Substitutions in a minibinder against a Hymenobacter lipocalin-like protein

The target is a lipocalin-like domain-containing protein from Hymenobacter.

Target sequence: MRLTISTTFLSLLLLVTACTKSDQPVPTPSDTYKGTSTLSGTYKGTFQRNNASSSGQISQVSLTFADAKWTGTSQIQKYPALCSGTYEVSSSNEITFVNACIWTAEFDWTLILSGKYTLVMKDDELELSKTTGSSQDIYRLRRE

Starting binder sequence: NKIEELIRILRNADGSEDVEELLEMAREAVREARSQGASAAEEQDAFLIFYDYLDENGKDQYVDELSSIFKQ

In silico complex, binder last:
């Protein structure tokens, strides 16, 4: 999977990229170059971990994105465990986080914001979700 | 060390691996790291990479066992 992604899209993108004053075939000045490669700004809202049988606590959270880096805080400590790191948007609906902070040993490390999430962006709303087993983590955020 | 070896294996993994064998490697790696007084950061790194492997490869039934290996 990793090896096939870049070759196909890279080839097609080169044919349609770059809006310039030159003779470039009609650029697609459309909003996207096959999705968003970076996010920008501060998004605030809620985090919730839901299980098959119950809805979890709601924690107020803030995530700030700039220059392929993120920072975050949560109202309930370590629910989720945010802090800071890097991210990569691999498609219009997928984002991967790296958490660069060192966390203590004594809490549930599956609450650390890390790894792959489903990304949904609509207007100024940002939703991140991950389902692991019978558990779903969901961030419901709005650009500030 | 065994944590670094586990991480290397997991980063090159394609989902065909025997998860029970990987879990055994994790037990040995944690045992080694703690006998040497290693910091939580190394264990945490291995945990997150293994957790991501389980998630990405549809092997979430092993998450509880993985968590128990790294607990404490």
């Amino acid at each position: 999977m990793r090896l096939t992604i870049s070759t196909t899209f890279l080839s097609l993108l080169l044919l349609v990229t770059a809006c310039t004053k030159s003779d470039q075939p009609v650029p697609t000045p459309s909003d996207t170059y096959k999705g968003t490669s970076t996010l920008s700004g501060t998004y605030k809202g809620t985090f919730q971990r839901n299980n098959a049988s119950s809805s979890g606590q709601i924690s107020q959270v803030s995530l700030t994105f700039a220059d392929a880096k993120w920072t975050g805080t949560s109202q309930i400590q370590k629910y989720p465990a945010l802090c800071s790191g890097t991210y990569e948007v691999s498609s219009s609906n997928e984002i991967t986080f790296v958490n660069a902070c060192i966390w203590t040993a004594e809490f549930d490390w599956t609450l650390i914001l890390s790894g792959k999430y489903t990304l949904v962006m609509k207007d100024d709303e940002l939703e991140l979700s991950k389902t692991t087993g019978s558990s779903q983590d969901i961030y419901r955020l709005r650009r500030e | 060390n065994k944590i670094e070896e586990l991480i290397r294996i997991l980063r090159n993994a394609d989902g065909s691996e025997d998860v029970e064998e990987l879990l055994e490697m994790a037990r040995e790696a944690v045992r080694e790291a703690r006998s040497q007084g290693a910091s939580a950061a190394e264990e945490q790194d291995a945990f997150l990479i293994f957790y991501d492997y389980l998630d990405e490869n549809g092997k979430d039934q092993y998450v509880d066992e993985l968590s128990s290996i790294f607990k404490q």

All structures and binding outcomes here come from computational prediction, and none has been measured.

Design 1 makes the substitutions Glu43Phe and Phe47Tyr in helix 3 of the starting binder. For binding to the target, the pair is predicted to be strongly detrimental. Originally both residues rest against target Trp109, and Phe47 also meets target Thr110. The variant cannot be placed reliably, so its contacts are unknown. An extra ring or a new hydroxyl may crowd this patch. The starting binder remains the parent, the best design so far and the basis for further changes.

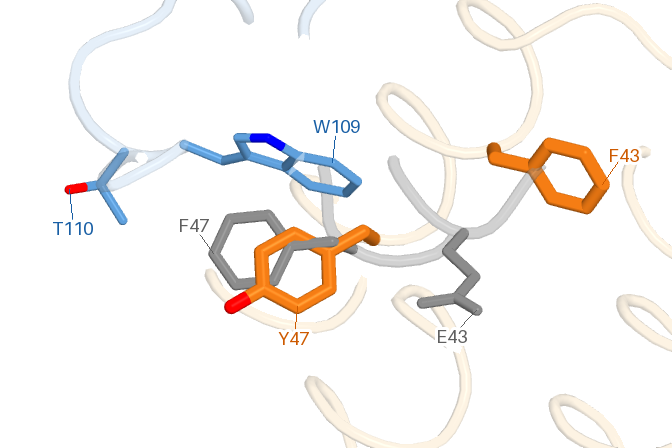
Phe47Tyr and Glu43Phe beside target Trp109 and Thr110, with old side chains gray, new ones orange and target residues blue. Here and below, any dashes link polar atoms that lie close in one sampled model; the text goes by what most predictions agree on, which may be fewer bonds.

Design 2 combines Asn12Asp in helix 1 with Tyr51Glu in helix 3. By the model's reckoning, this variant is a stronger binder than the parent. Binder position 12 has no lasting target contact in either form. Tyr51 lies against target Thr110 and Thr132 and hydrogen bonds to the latter, whereas Glu51 only grazes those threonines and target Lys130. A negative charge near that lysine may outweigh the lost packing. Both substitutions carry forward.

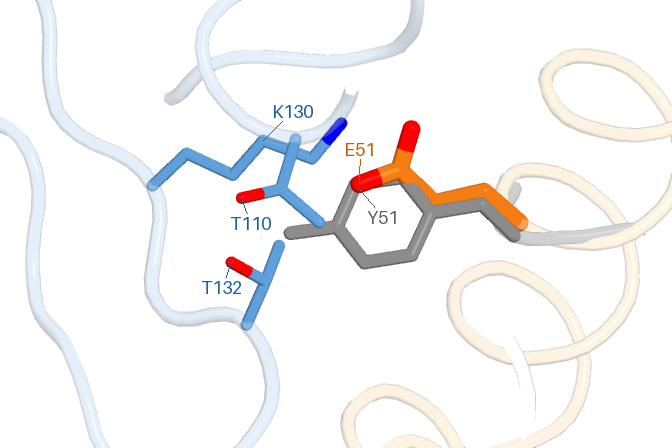
Tyr51Glu with target Thr110, Lys130 and Thr132.

Design 3 introduces Gln44Phe and Glu56Met, both in helix 3. In simulations of the complex, it is predicted to bind far less favorably than the parent. In the parent, Gln44 hydrogen bonds to the backbone of target Trp103 and nestles among Trp103, Trp109 and Ile112, while Glu56 forms a salt bridge with target Lys116. No dependable arrangement emerges for the variant, plausibly because neither new side chain can supply those polar interactions. The parent stays.

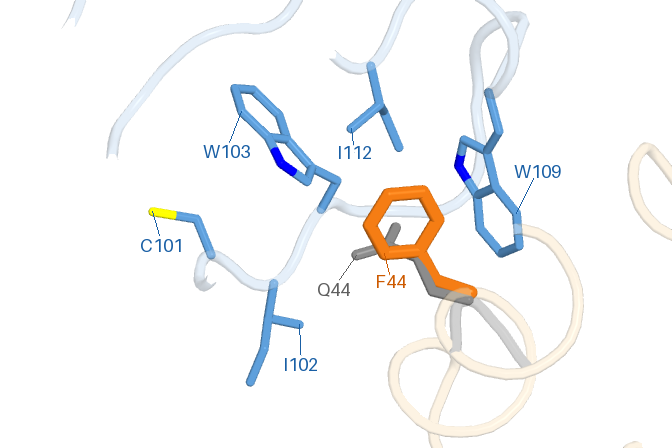
Gln44Phe laid onto the parent's pose, with target Cys101, Ile102, Trp103, Trp109 and Ile112.

Design 4 swaps in Ala41Val and Glu56Ile on helix 3, and the binder ends up much weaker in the prediction. Val41 keeps alanine's contact with target Ile102, but Ile56 merely brushes target Lys116. The lost salt bridge is the likelier cause, although a cost from the bulkier valine cannot be excluded. Neither substitution is kept.

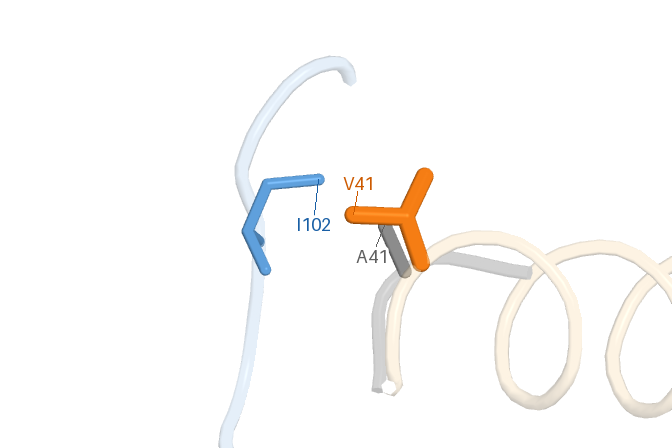
Ala41Val next to target Ile102.

Design 5 incorporates Glu56Gln and Val63Thr, which are expected to reduce affinity sharply. Glutamine keeps roughly the shape of Glu56 without the charge that pairs with target Lys116. Val63, in helix 4, lightly touches target Thr110, Thr132 and Gly133 in the parent. The variant has no trustworthy placement, so blaming the missing charge is an inference, and the more polar threonine may contribute. The parent is unchanged.

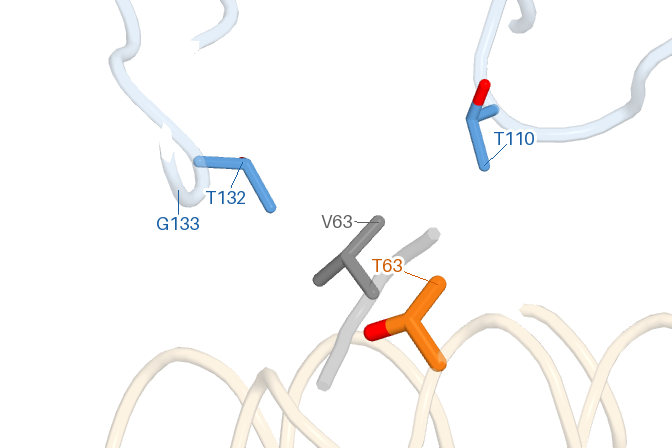
Val63Thr with target Thr110, Thr132 and Gly133.

Design 6 carries Ala40Val and Glu56Asp in helix 3. For modelled binding, the combination is beneficial. Ala40 hardly reaches target Trp103 and Trp109, while the larger Val40 settles against Trp109. Asp56 preserves the salt bridge with target Lys116, though binder Leu48 loses its packing against target Ser114. Covering more of the tryptophan while keeping the charge pair could explain the gain. This becomes the parent.

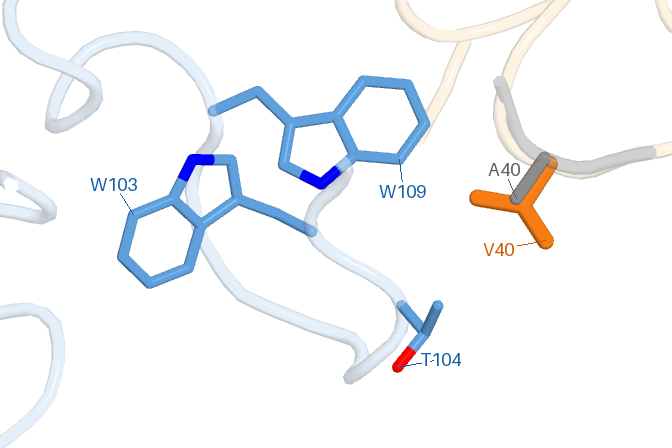
Ala40Val with target Trp103, Thr104 and Trp109.

Design 7 changes only the binder's C-terminal residue, with Gln72Leu. The model rates it a much weaker binder than the parent. Neither glutamine nor leucine holds a steady target contact here, so local contacts do not explain the drop. Elsewhere, the hydrogen bond from binder Asp64 to target Ser134 disappears, which suggests an indirect effect. Gln72 is retained.

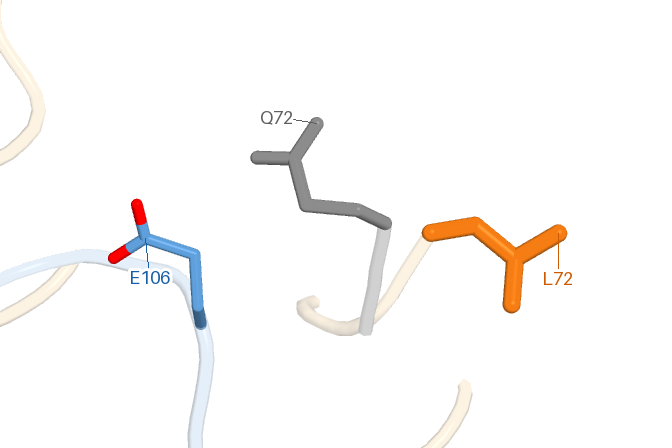
Gln72Leu with target Glu106.

Design 8 pairs the reversion Glu51Tyr with Gln72Asn. In the simulated complex, it is predicted to bind less favorably than the parent. Tyr51 recovers its packing against target Thr110 and Thr132 and its hydrogen bond to Thr132. Binder Gln44 gains a hydrogen bond to the backbone of target Thr104, and binder Leu48 and Asp60 pick up target Ser114 and Thr132, respectively. However, Gln44 leaves target Ile112, and binder Asp64 loses its bond to target Ser134. Added contacts thus need not mean a better design. Either substitution could be responsible, and both are dropped.

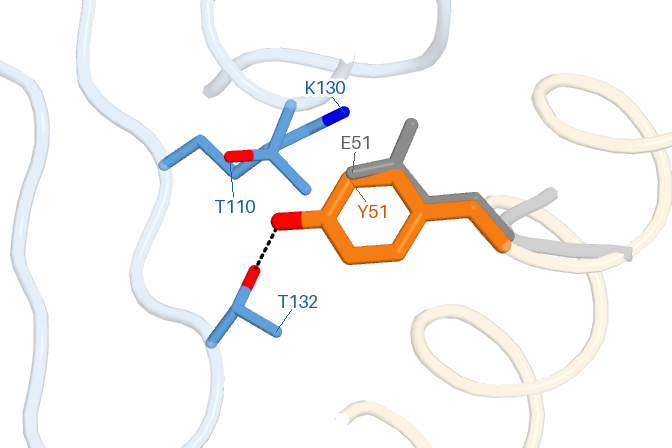
Glu51Tyr with target Thr110, Lys130 and Thr132.

Design 9 puts Glu51Asn and Asp55Tyr into helix 3, leaving a binder computed to be much weaker. Asn51 retains only a faint contact with target Thr110. Asp55 sits at the fringe of target Lys116 and Lys130, whereas Tyr55 skims target Thr132, and binder Gln44 again loses target Ile112. Giving up acidic groups near the lysines without a firm contact in return may be the cost. The parent stands.

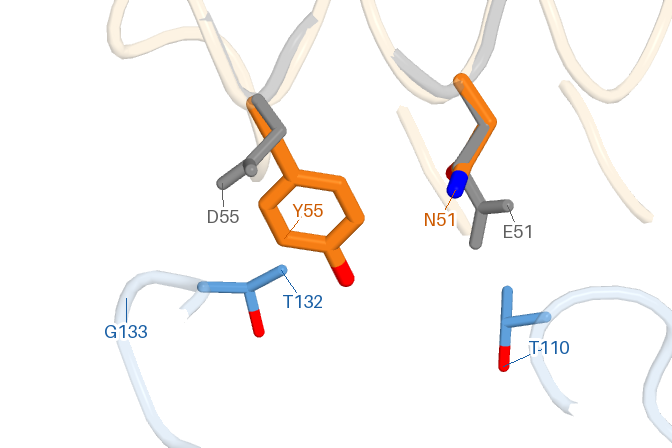
Asp55Tyr and Glu51Asn, with the old binder laid onto the new pose beside target Thr110, Thr132 and Gly133.

Design 10 incorporates Glu43Arg and Asp52Pro, and predicted affinity falls steeply. Arg43 has less contact with target Trp109 than glutamate does, and Pro52 gives up a marginal contact with target Gly115. Binder Phe70 also leaves Trp109, while binder Lys71 moves against it and hydrogen bonds to the backbone of target Phe107. Proline lacks the backbone NH that a helix relies on, so distortion of helix 3 is a reasonable suspect. The pair is discarded.

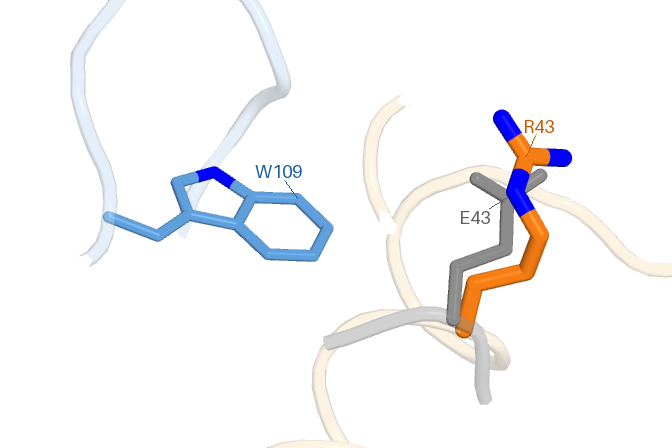
Glu43Arg beside target Trp109.

Design 11 makes Glu43Gln and Asp55Gln. For target binding, these are predicted to be beneficial. Gln43 stays against target Trp109. Gln55, longer than aspartate and able to donate a hydrogen bond, now bonds to the backbone of target Lys116 and lies along target Lys130. Elsewhere, binder Gln44 bonds to the backbone of target Cys101, binder Lys71 meets target Phe107, and binder Gln72 forms a main-chain hydrogen bond with the backbone of target Ala105. The reach of Gln55 probably helps, but its share is not isolated. This is the new parent.

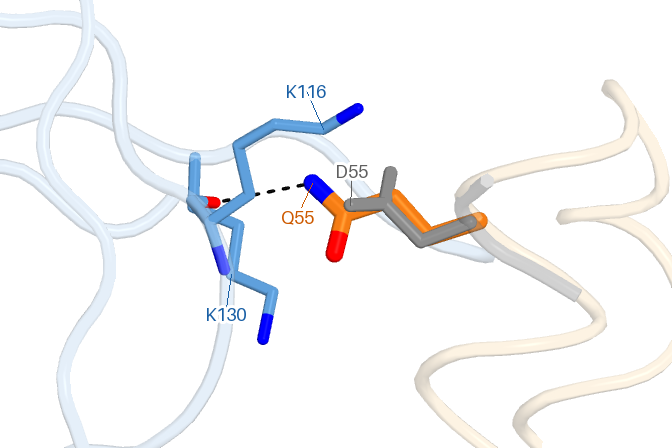
Asp55Gln with target Lys116 and Lys130.

Design 12 has the single substitution Glu32Asp in helix 2. By the model's estimate, it is about as good a binder as the parent. Neither residue engages the target, and the charge is conserved, which fits the lack of effect. The parent keeps Glu32.

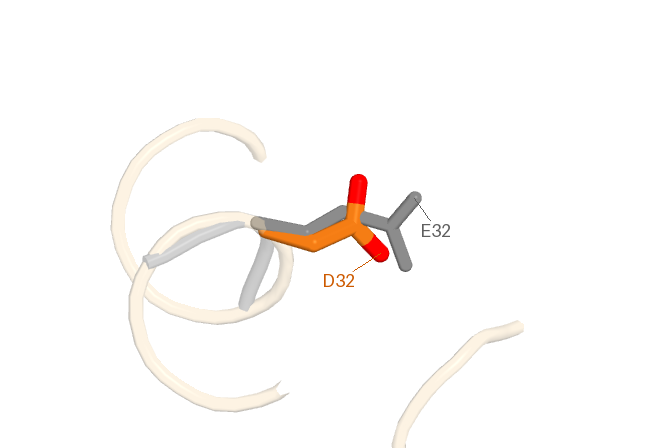
Glu32Asp, with no target residue near enough to draw.

Design 13 tests Ser67Ala alone in helix 4. In simulations, the variant is predicted to bind more favorably than the parent. Ser67 hydrogen bonds to target Asp108, whereas Ala67 makes only glancing contact with Asp108 and target Thr110. Binder Gln55 also gains packing against target Lys116. Alanine favors helices and has no hydroxyl to strip of water, which may more than repay the lost bond. Ala67 joins the parent.

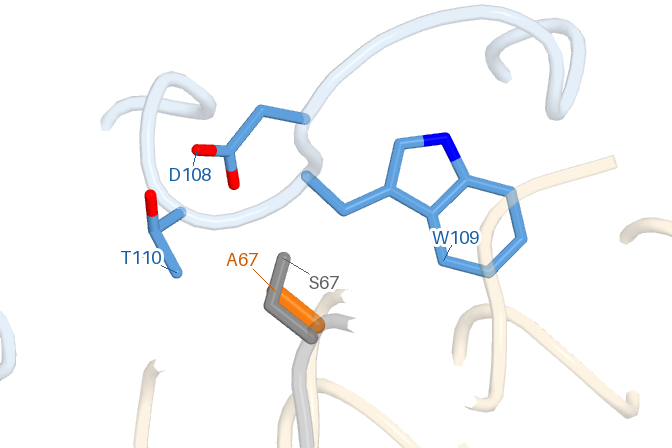
Ser67Ala with target Asp108, Trp109 and Thr110.

Design 14 swaps in Gln44Met and Leu48Asn, and the modelled binder ends up far weaker. In the parent, Gln44 bonds to the backbone of target Cys101 and Trp103, and Leu48, a helical turn away, covers target Ile112 and Ser114. The variant's position on the target is uncertain. Methionine cannot reproduce the amide's bonds, and asparagine is a poor partner for isoleucine, so either could account for the loss. Neither carries forward.

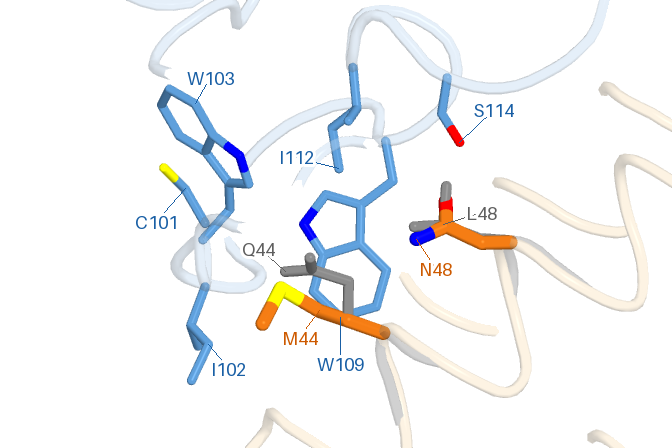
Gln44Met and Leu48Asn laid onto the parent's pose, with target Cys101, Ile102, Trp103, Trp109, Ile112 and Ser114.

Design 15 incorporates Val40Ile and Gln44Pro, which are predicted to reduce affinity greatly. The binder shifts on the target. Ile40 keeps target Trp109, spreads across target Trp103, Thr104 and Ala105, and makes a backbone-to-backbone hydrogen bond with Trp103. Pro44, however, retains only a trace of contact with target Ile112, binder Phe47 leaves Trp109, and binder Gln55 loses its hold on target Lys116. Proline probably both removes an anchor and disturbs helix 3. The parent stays.

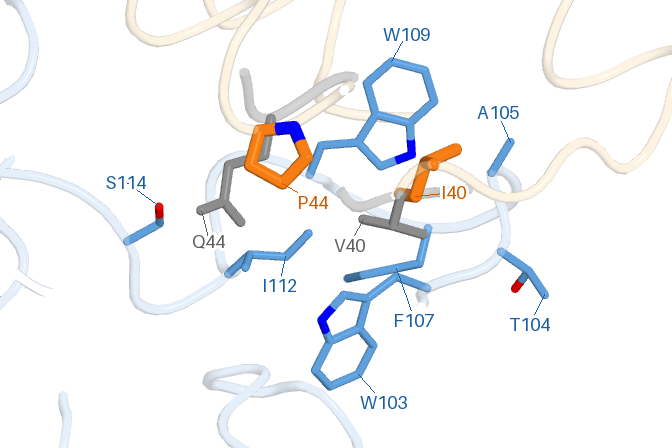
Gln44Pro and Val40Ile, with the old binder laid onto the new pose near target Trp103, Thr104, Ala105, Trp109 and Ile112.

Design 16 combines Ala38Glu in a loop with Asp45Glu in helix 3. For computed binding, the pair is essentially neutral. Neither position has a persistent target contact before or after. Binder Gln55 loses its packing against target Lys116 with no evident net cost. The substitutions are not adopted.

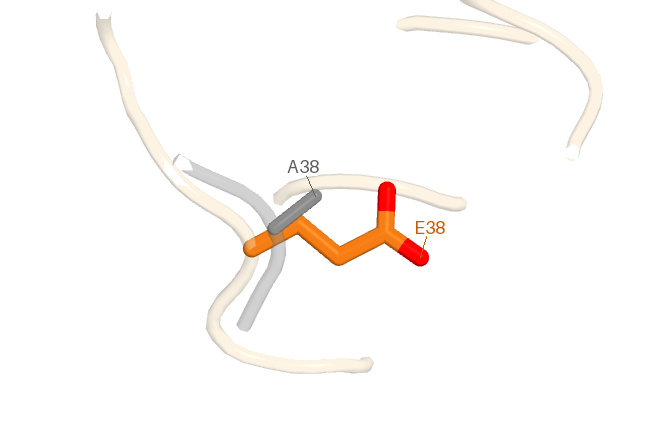
Ala38Glu, with no target residue close enough to show.

Design 17 reverses charges with Arg34Glu in helix 2 and Glu51Arg in helix 3. The model reckons it a far weaker binder than the parent. Position 34 remains without a steady target contact. Arg51 gains a hydrogen bond to the backbone of target Ser114 but brings positive charge close to target Lys130. Binder Gln55 gains a bond to Lys130 and loses packing against target Lys116, while binder Gln44 loses its bond to target Cys101 and binder Lys71 leaves target Glu106. Repulsion from Lys130 is a plausible cause, consistent with the other results at position 51. Both substitutions are dropped.

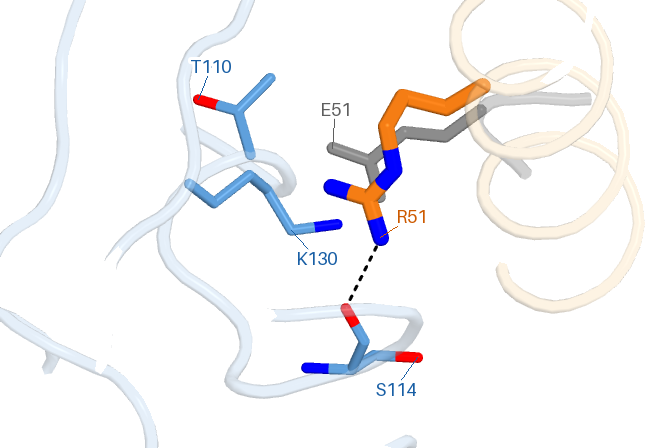
Glu51Arg with target Thr110, Ser114 and Lys130.

Design 18 introduces Val40Thr in helix 3 and Phe70His in helix 4. In simulations with the target, its computed binding is much less favorable than the parent's. Both original side chains press against target Trp109, and the variant yields no reliable complex. Making the tryptophan's neighbors more polar likely weakens that hydrophobic cluster. The parent is retained.

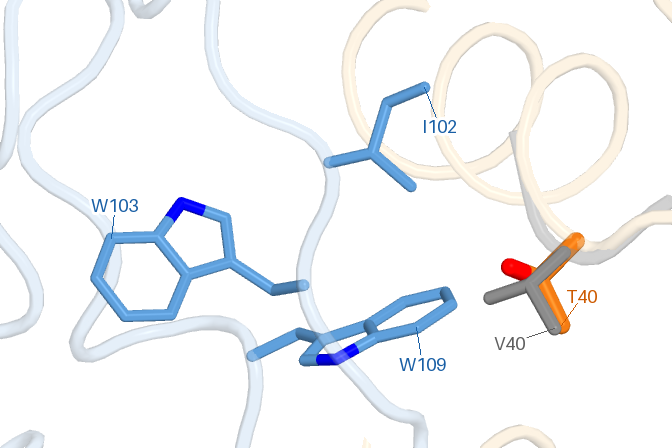
Val40Thr laid onto the parent's pose, with target Ile102, Trp103 and Trp109.

Design 19 swaps in Asp60Leu on helix 4, and predicted binding ends up much like the parent's. Asp60 only skirts target Thr131 and Gly133, while Leu60 rests against Thr131. This added packing appears to bring little net benefit, and Asp60 stays.

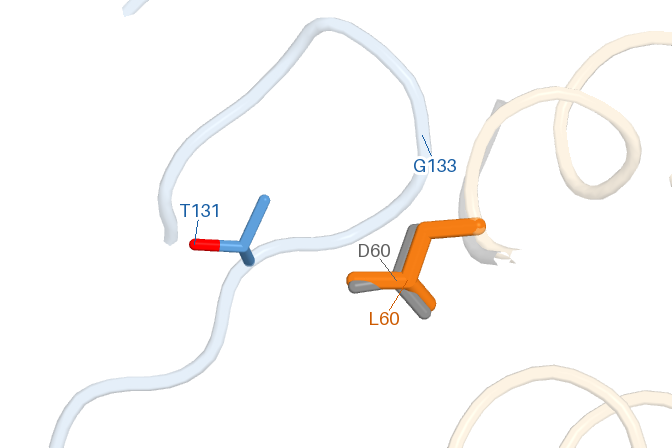
Asp60Leu with target Thr131 and Gly133.

The best overall is design 13, which is predicted to bind far better than the starting binder and has a confidently modelled interface. It carries Asn12Asp, Ala40Val, Glu43Gln, Tyr51Glu, Asp55Gln, Glu56Asp and Ser67Ala.

Final binder sequence: NKIEELIRILRDADGSEDVEELLEMAREAVREARSQGASVAEQQDAFLIFEDYLQDNGKDQYVDELASIFKQ

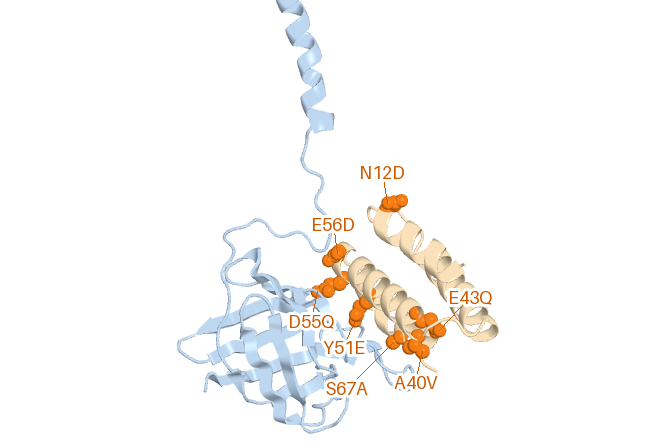
The whole final complex, with the target pale blue, the binder pale orange and side chains that differ from the start as orange spheres.

The predictions favor a binder that surrounds target Trp109 from helices 3 and 4, using hydrophobic Val40, Phe47 and Phe70 together with neutral Gln43. Alongside, small Ala41 meets target Ile102, and Leu48 covers target Ile112 and Ser114. Position 44 is best served by glutamine, whose amide bonds to the target backbone at Cys101 and Trp103. Near target Lys116 and Lys130, the preferred set is an acid at 56 for the salt bridge, glutamine at 55 to reach the backbone, and glutamate at 51. Toward the C terminus, alanine is favored over serine at 67, Val63 and Asp64 hold the target stretch from Thr132 to Ser134, and Lys71 and Gln72 lie along the target loop from Ala105 to Phe107.

The predictions disfavor replacing binder Gln44, removing the charge at 56, arginine at 51, leucine at 72, proline within helix 3, and more polar side chains at 40, 47 or 70. Apart from leucine at 72, these cautions rest on paired substitutions, so they are firmest at positions 44 and 56, where different pairs point the same way.